Side-chain replacements in a minibinder against chorismate mutase

Target, chorismate mutase from Gammaproteobacteria: MNMTRHQQISPATPSTILQPMRDQLDRINTHLVDLLGERMSVCMEIAELKAAHDIPMMQPKRIVQVMDQLASHASKVGLRPDYVQSVFKLIIEETCNQEERLIQQRLGQGQRS

Starting binder: SEEMLETPEEEREYEAAIREYKRLVREYERMGGRGAQAIANMLKVTLSLLEFYYNRYSRKAQQQ

Co-folded model of the target and the binder:
Amino acid sequence: MNMTRHQQISPATPSTILQPMRDQLDRINTHLVDLLGERMSVCMEIAELKAAHDIPMMQPKRIVQVMDQLASHASKVGLRPDYVQSVFKLIIEETCNQEERLIQQRLGQGQRS
Amino acid sequence: SEEMLETPEEEREYEAAIREYKRLVREYERMGGRGAQAIANMLKVTLSLLEFYYNRYSRKAQQQ
Repeated sequence: MNMTRHQQISPATPSTILQPMRDQLDRINTHLVDLLGERMSVCMEIAELKAAHDIPMMQPKRIVQVMDQLASHASKVGLRPDYVQSVFKLIIEETCNQEERLIQQRLGQGQRS
Repeated sequence: SEEMLETPEEEREYEAAIREYKRLVREYERMGGRGAQAIANMLKVTLSLLEFYYNRYSRKAQQQ
């Protein structure tokens, strides 16, 4: 532990200059992971409801619409559309994998609520 | 049945969308240039997701 860094404000150094920005990125990364977790929880709740009712397959028109909306929003925030679409492709694929596991677990457990 | 895909109409819609996107990707890649390739790259991402859904919901659910 370097007490000198805490008790005395040293002249700015390359490491010290970047630390507030690194702290900000750490908070942003934490919020991103929190949002991914929240998204997964909502999707898993929806999947349970669909398993209890007639569950329609995701329509191709809806997939196209979602991907187009993501591309449009990416442009608004100055990000490449194909990059943002690729990020969400990964998010969506993992969600589908977890939904499939939930459905298989529910069937293997024989209708336990 | 345990199949969540209830109608052949949905399967046909995926097949049609996939064929359309594959044609569009080929067209933009044949045009060449950075602009056409950028569009092809976007189309490939959506195509991959369409194929992911088609393969996991229509075929595997039918086998189970």

All structures, and all judgments of whether binding rises, falls or holds, are computed rather than measured.

1. Y14F would seem to leave predicted affinity where it was. In the binder's first helix, Y14 hydrogen-bonds to the backbone of target M58 and rests against P60 and I63. Phenylalanine loses the bond but keeps the packing, suggesting that the ring suffices here. The starting binder remains the template, the best design so far.

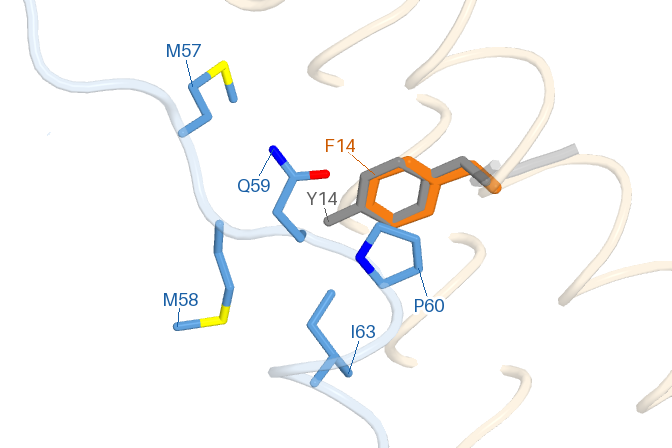
Y14F near target M58, P60 and I63, with the old side chain gray, the new one orange and target residues blue. These views use one predicted model apiece and draw its polar contacts as dashes; the description keeps to bonds found in a majority of the models.

2. M4L/L5R/A36S/F52M seems to leave modelled affinity intact. In the binder's N-terminal loop, L4 gains target I103 while R5 gives up target M57, changes that may offset each other. In the second helix, position 36 stays off the interface, and M52 retains phenylalanine's contacts with target E93 and C96. The template is unchanged.

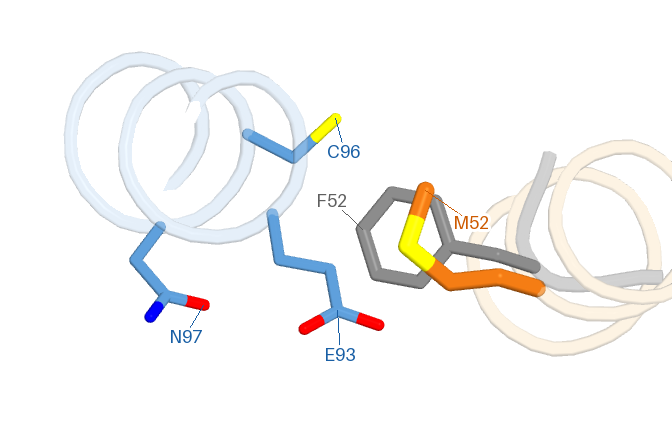
F52M beside target E93, C96 and N97.

3. F52S likely makes the binder neither tighter nor looser than the template in the prediction. Serine only grazes target E93 and no longer reaches C96, so the ring's packing appears to contribute little. The replacement is not kept.

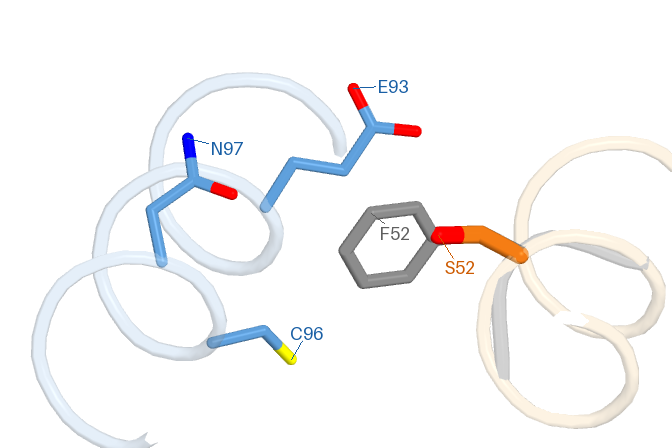
F52S beside target E93, C96 and N97.

4. Against the template, the Y53F variant wins on predicted affinity and becomes the new template. This second-helix ring still lies against target I63, I92 and C96, though no longer M58. That largely nonpolar patch may favor phenylalanine because burying a hydroxyl without a partner is costly.

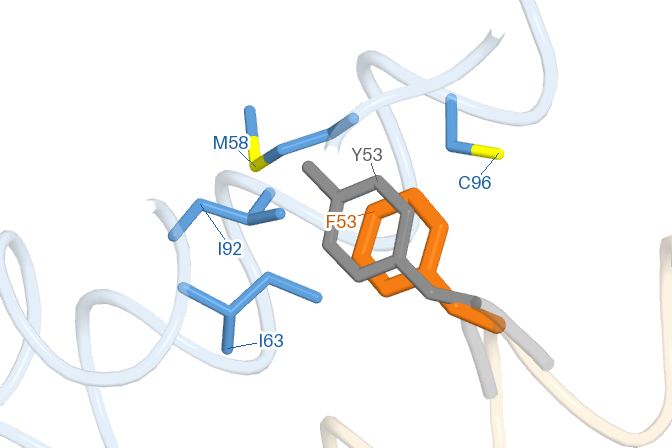
Y53F among target M58, I63, I92 and C96.

5. It would seem that L50G/F52Y leaves computed affinity far lower, and the pair is dropped. No reliable bound structure emerges, so the new contacts are unknown. Glycine removes the side chain that covers target P60 and I63 and may destabilize the second helix, but its effect cannot be separated from that of tyrosine.

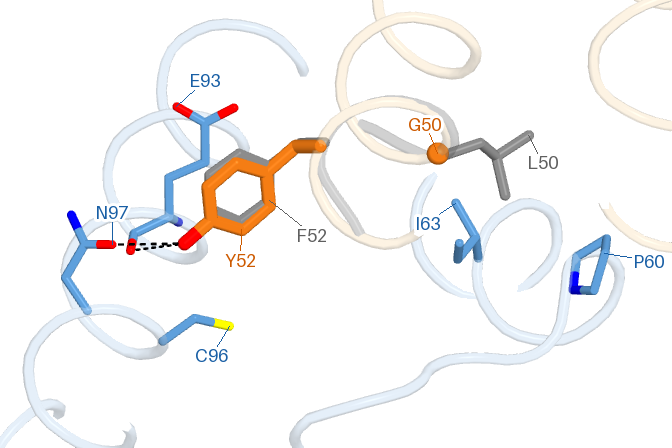
L50G/F52Y with target P60, I63, E93 and C96.

6. E2V/N41Q/M42W/L49I seems to diminish predicted affinity, so the template stands. Binder position 2 remains free of the target, and positions 41 and 42 keep their partners. The β-branched I49 retains target M67 but trades I63 and I92 for K89, while binder V45 loses target M67 and K89. Poorer nonpolar packing is a plausible cause, though no replacement is isolated.

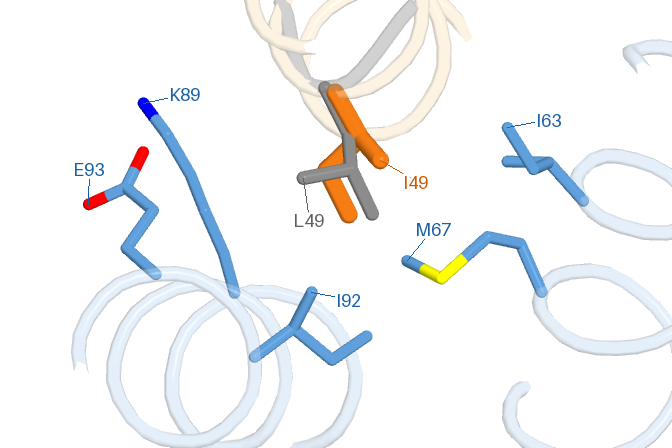
L49I among target I63, M67, K89 and I92.

7. Y14F/M31I/A36G/F53Y is predicted to make a looser binder than the template and is discarded. F14 lacks the hydrogen bond to target M58, while Y53 regains packing on that residue. Binder positions 31 and 36 make no lasting contact, although glycine could weaken the helix. Undoing the favorable Y53F may account for part of the decline.

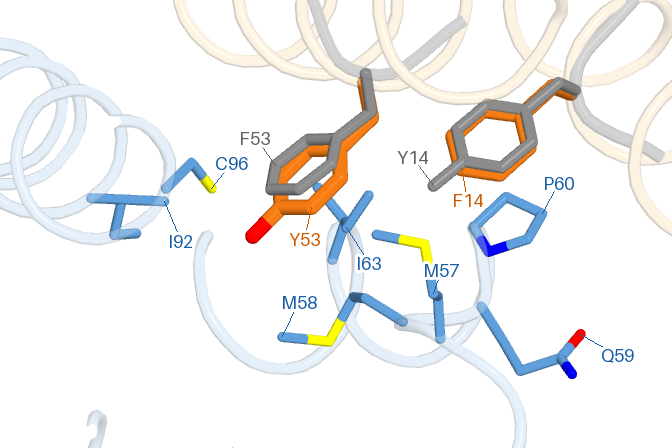
Y14F/F53Y with target M58, P60, I63, I92 and C96.

8. Against the template, the F52R variant loses heavily on computed affinity and is set aside. Arginine might appear suited to nearby target E93, yet the binder can no longer be placed with confidence. Contacts cannot explain this. Since serine is tolerated in the starting binder, the long, charged side chain is a likelier cause than loss of the ring.

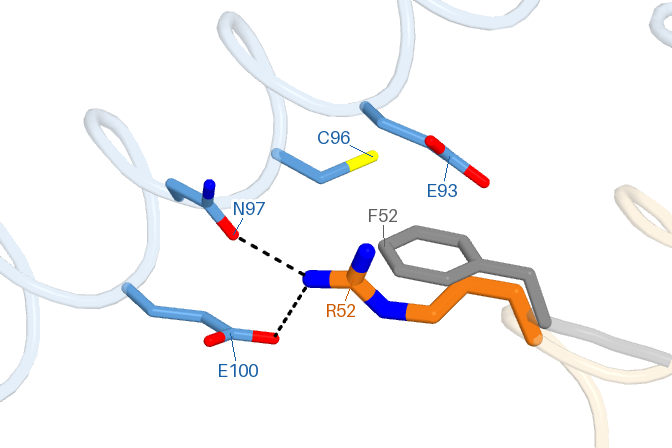
F52R near target E93, C96, N97 and E100.

9. E2M/Y21Q/F52I/R56Q would seem to leave predicted affinity much lower, and none of it is carried forward. In the template, Y21 touches target V64, and R56 forms a hydrogen bond to target N97 and a salt bridge with E100. Neutral glutamine cannot keep that bridge, but with four replacements and no dependable complex, the cause stays open.

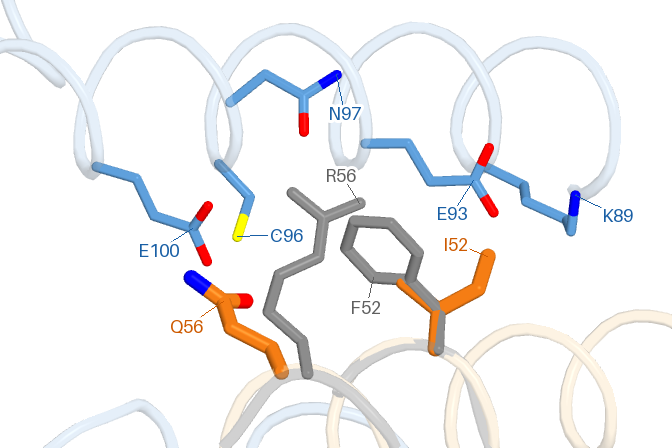
F52I/R56Q near target E93, C96, N97 and E100, with the variant laid onto the template's pose.

10. Y14M seems to diminish modelled affinity and is not retained. Methionine lies against target M58 and P60 but loses both the backbone hydrogen bond and the I63 contact. Phenylalanine keeps the latter, suggesting that a ring spans this surface better than a flexible chain.

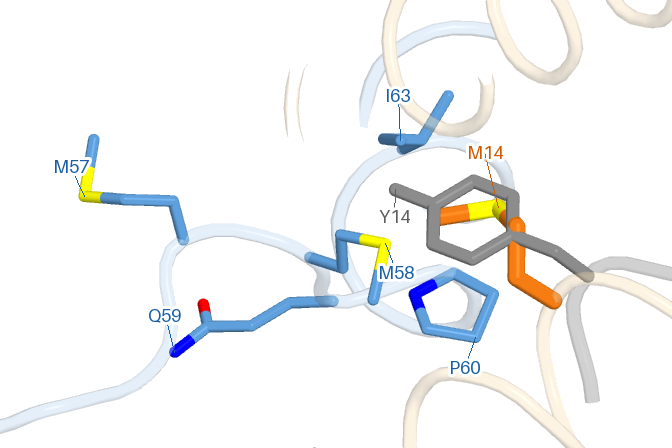
Y14M near target M58, P60 and I63.

11. E6L/L43A is expected to make a far tighter binder, and this design becomes the template. In the binder's loop, E6 has no stable partner, whereas L6 settles against target M57. Position 43 is off the interface before and after. Binder M4 also gains target I103, and binder M42 gains target Q85. Hydrophobic anchoring of the loop may explain the gain, although helix-favoring alanine could contribute indirectly.

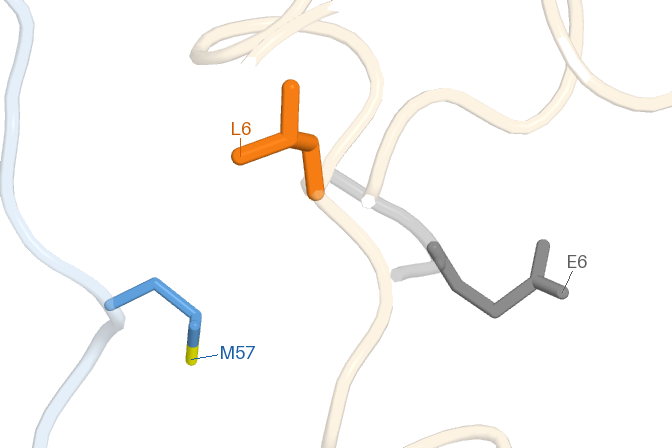
E6L beside target M57, with the old binder laid onto the new pose.

12. Against the template, the T46Y variant loses by a wide margin on predicted affinity and is dropped. Threonine, in the second helix, only brushes target V64, M67 and Q85. Tyrosine packs against them and hydrogen-bonds to D68 and Q85, but binder M4 loses target I103 and binder E10 loses target Q59. The bulky ring may shift the binder at the expense of distant contacts.

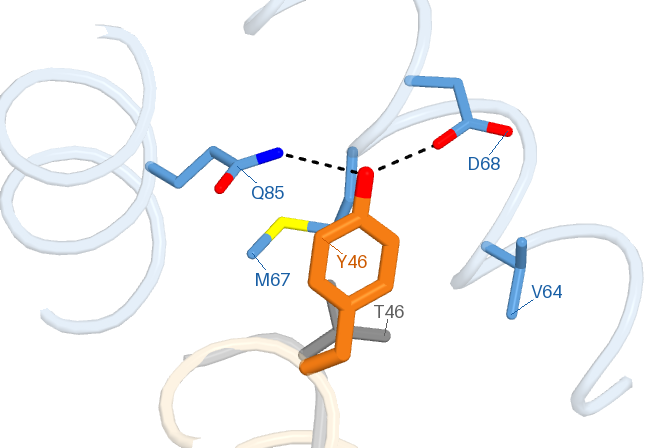
T46Y among target V64, M67, D68 and Q85.

13. It would seem that Y21Q/M42Q/F52M/F53Y leaves computed affinity higher, and all four enter the template. Q21 largely withdraws from target V64, Q42 and M52 keep their predecessors' partners, and Y53 lacks a contact with target M58 that F53 has by now acquired. Binder T46 sits more firmly on target V64 and M67, which may help. No single replacement can be credited, and the others may outweigh a cost of restoring tyrosine.

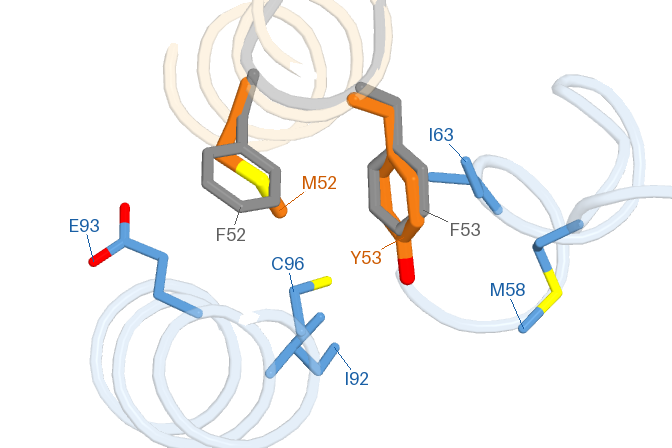
F52M/F53Y with target M58, I63, I92, E93 and C96.

14. E3I/E13L/L50F/Y57M seems to diminish predicted affinity sharply, leaving the template in place. I3 engages target I103 and L107, L13 keeps target P60, and F50 extends to target V64. However, binder M57 lacks tyrosine's hydrogen bond to target E100, and binder T46 loses target V64 and M67. Crowding by F50 and the missing bond are both possible causes.

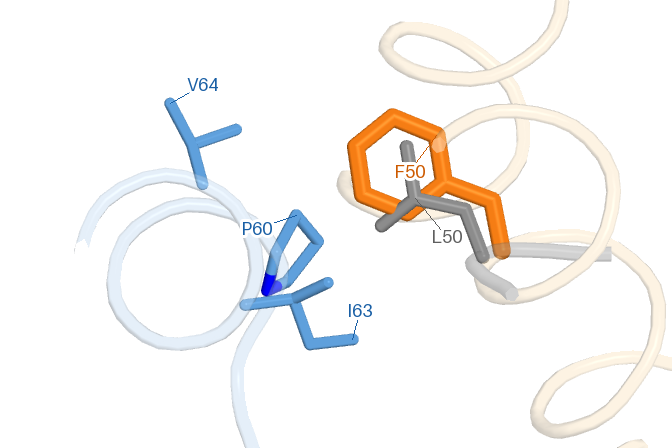
L50F beside target P60, I63 and V64.

15. Y14F, applied to the current template, likely makes a looser binder in the prediction and is not kept. The ring touches target M58, P60 and I63, but the backbone hydrogen bond disappears and binder L6 leaves target M57. The hydroxyl, dispensable at the start, may now help hold that target loop against L6.

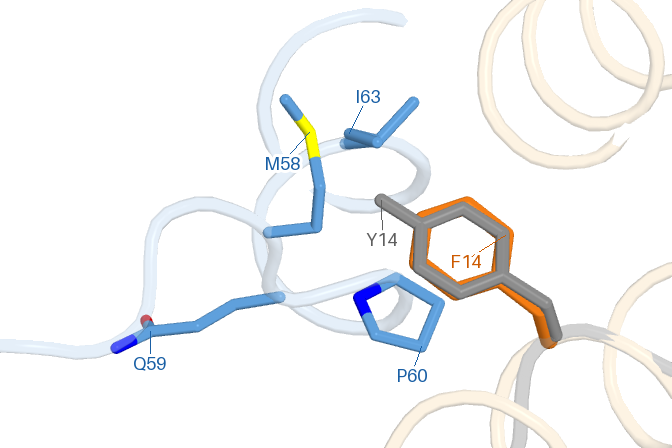
Y14F near target M58, Q59, P60 and I63.

16. Against the template, the E3A variant ties on predicted affinity. E3, in the binder's loop, only skims target I103 and L107, and alanine skims I103 alone, so little appears to be lost. The template keeps E3.

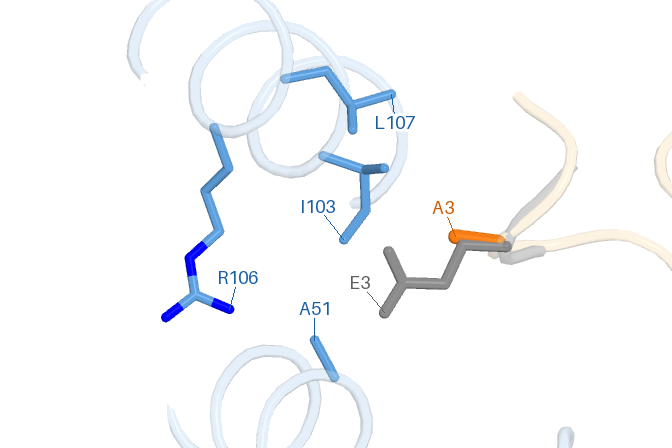
E3A near target I103, R106 and L107.

Design 13 is the best overall and is predicted to bind far more tightly than the starting binder. It carries E6L/Y21Q/M42Q/L43A/F52M, with position 53 back at tyrosine.

Final binder: SEEMLLTPEEEREYEAAIREQKRLVREYERMGGRGAQAIANQAKVTLSLLEMYYNRYSRKAQQQ

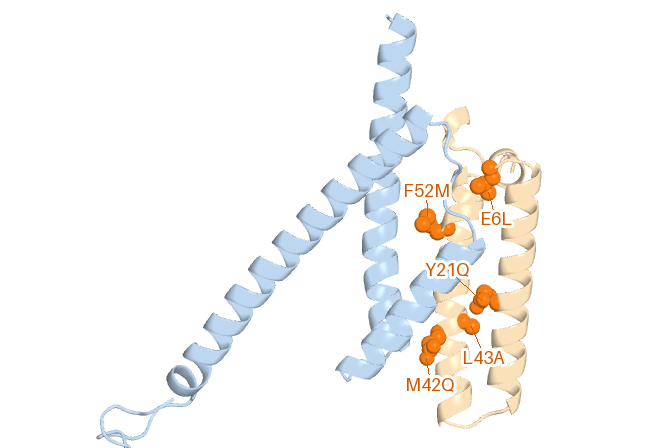
The final complex, with the target pale blue, the binder pale orange and side chains that differ from the start as orange spheres.

The predictions favor a nonpolar core in which binder L49, L50 and an aromatic residue at 53 cover target P60, I63, M67, I92 and C96. Phenylalanine wins at 53 when tested alone, although the best design has tyrosine. At the target's M57–M58 loop, they favor tyrosine at binder position 14 for its ring and hydrogen bond, and leucine at 6, tested only together with alanine at 43. Binder R56 and Y57 supply polar links to target N97 and E100, though neither is replaced in isolation. Binder position 52 accepts phenylalanine, methionine or serine.

The predictions disfavor arginine at 52, methionine at 14 and a bulky tyrosine in place of the small T46. They also disfavor every tested combination that replaces L49, L50, R56 or Y57. Larger side chains that gain local contacts while displacing others tend to fare poorly on this surface.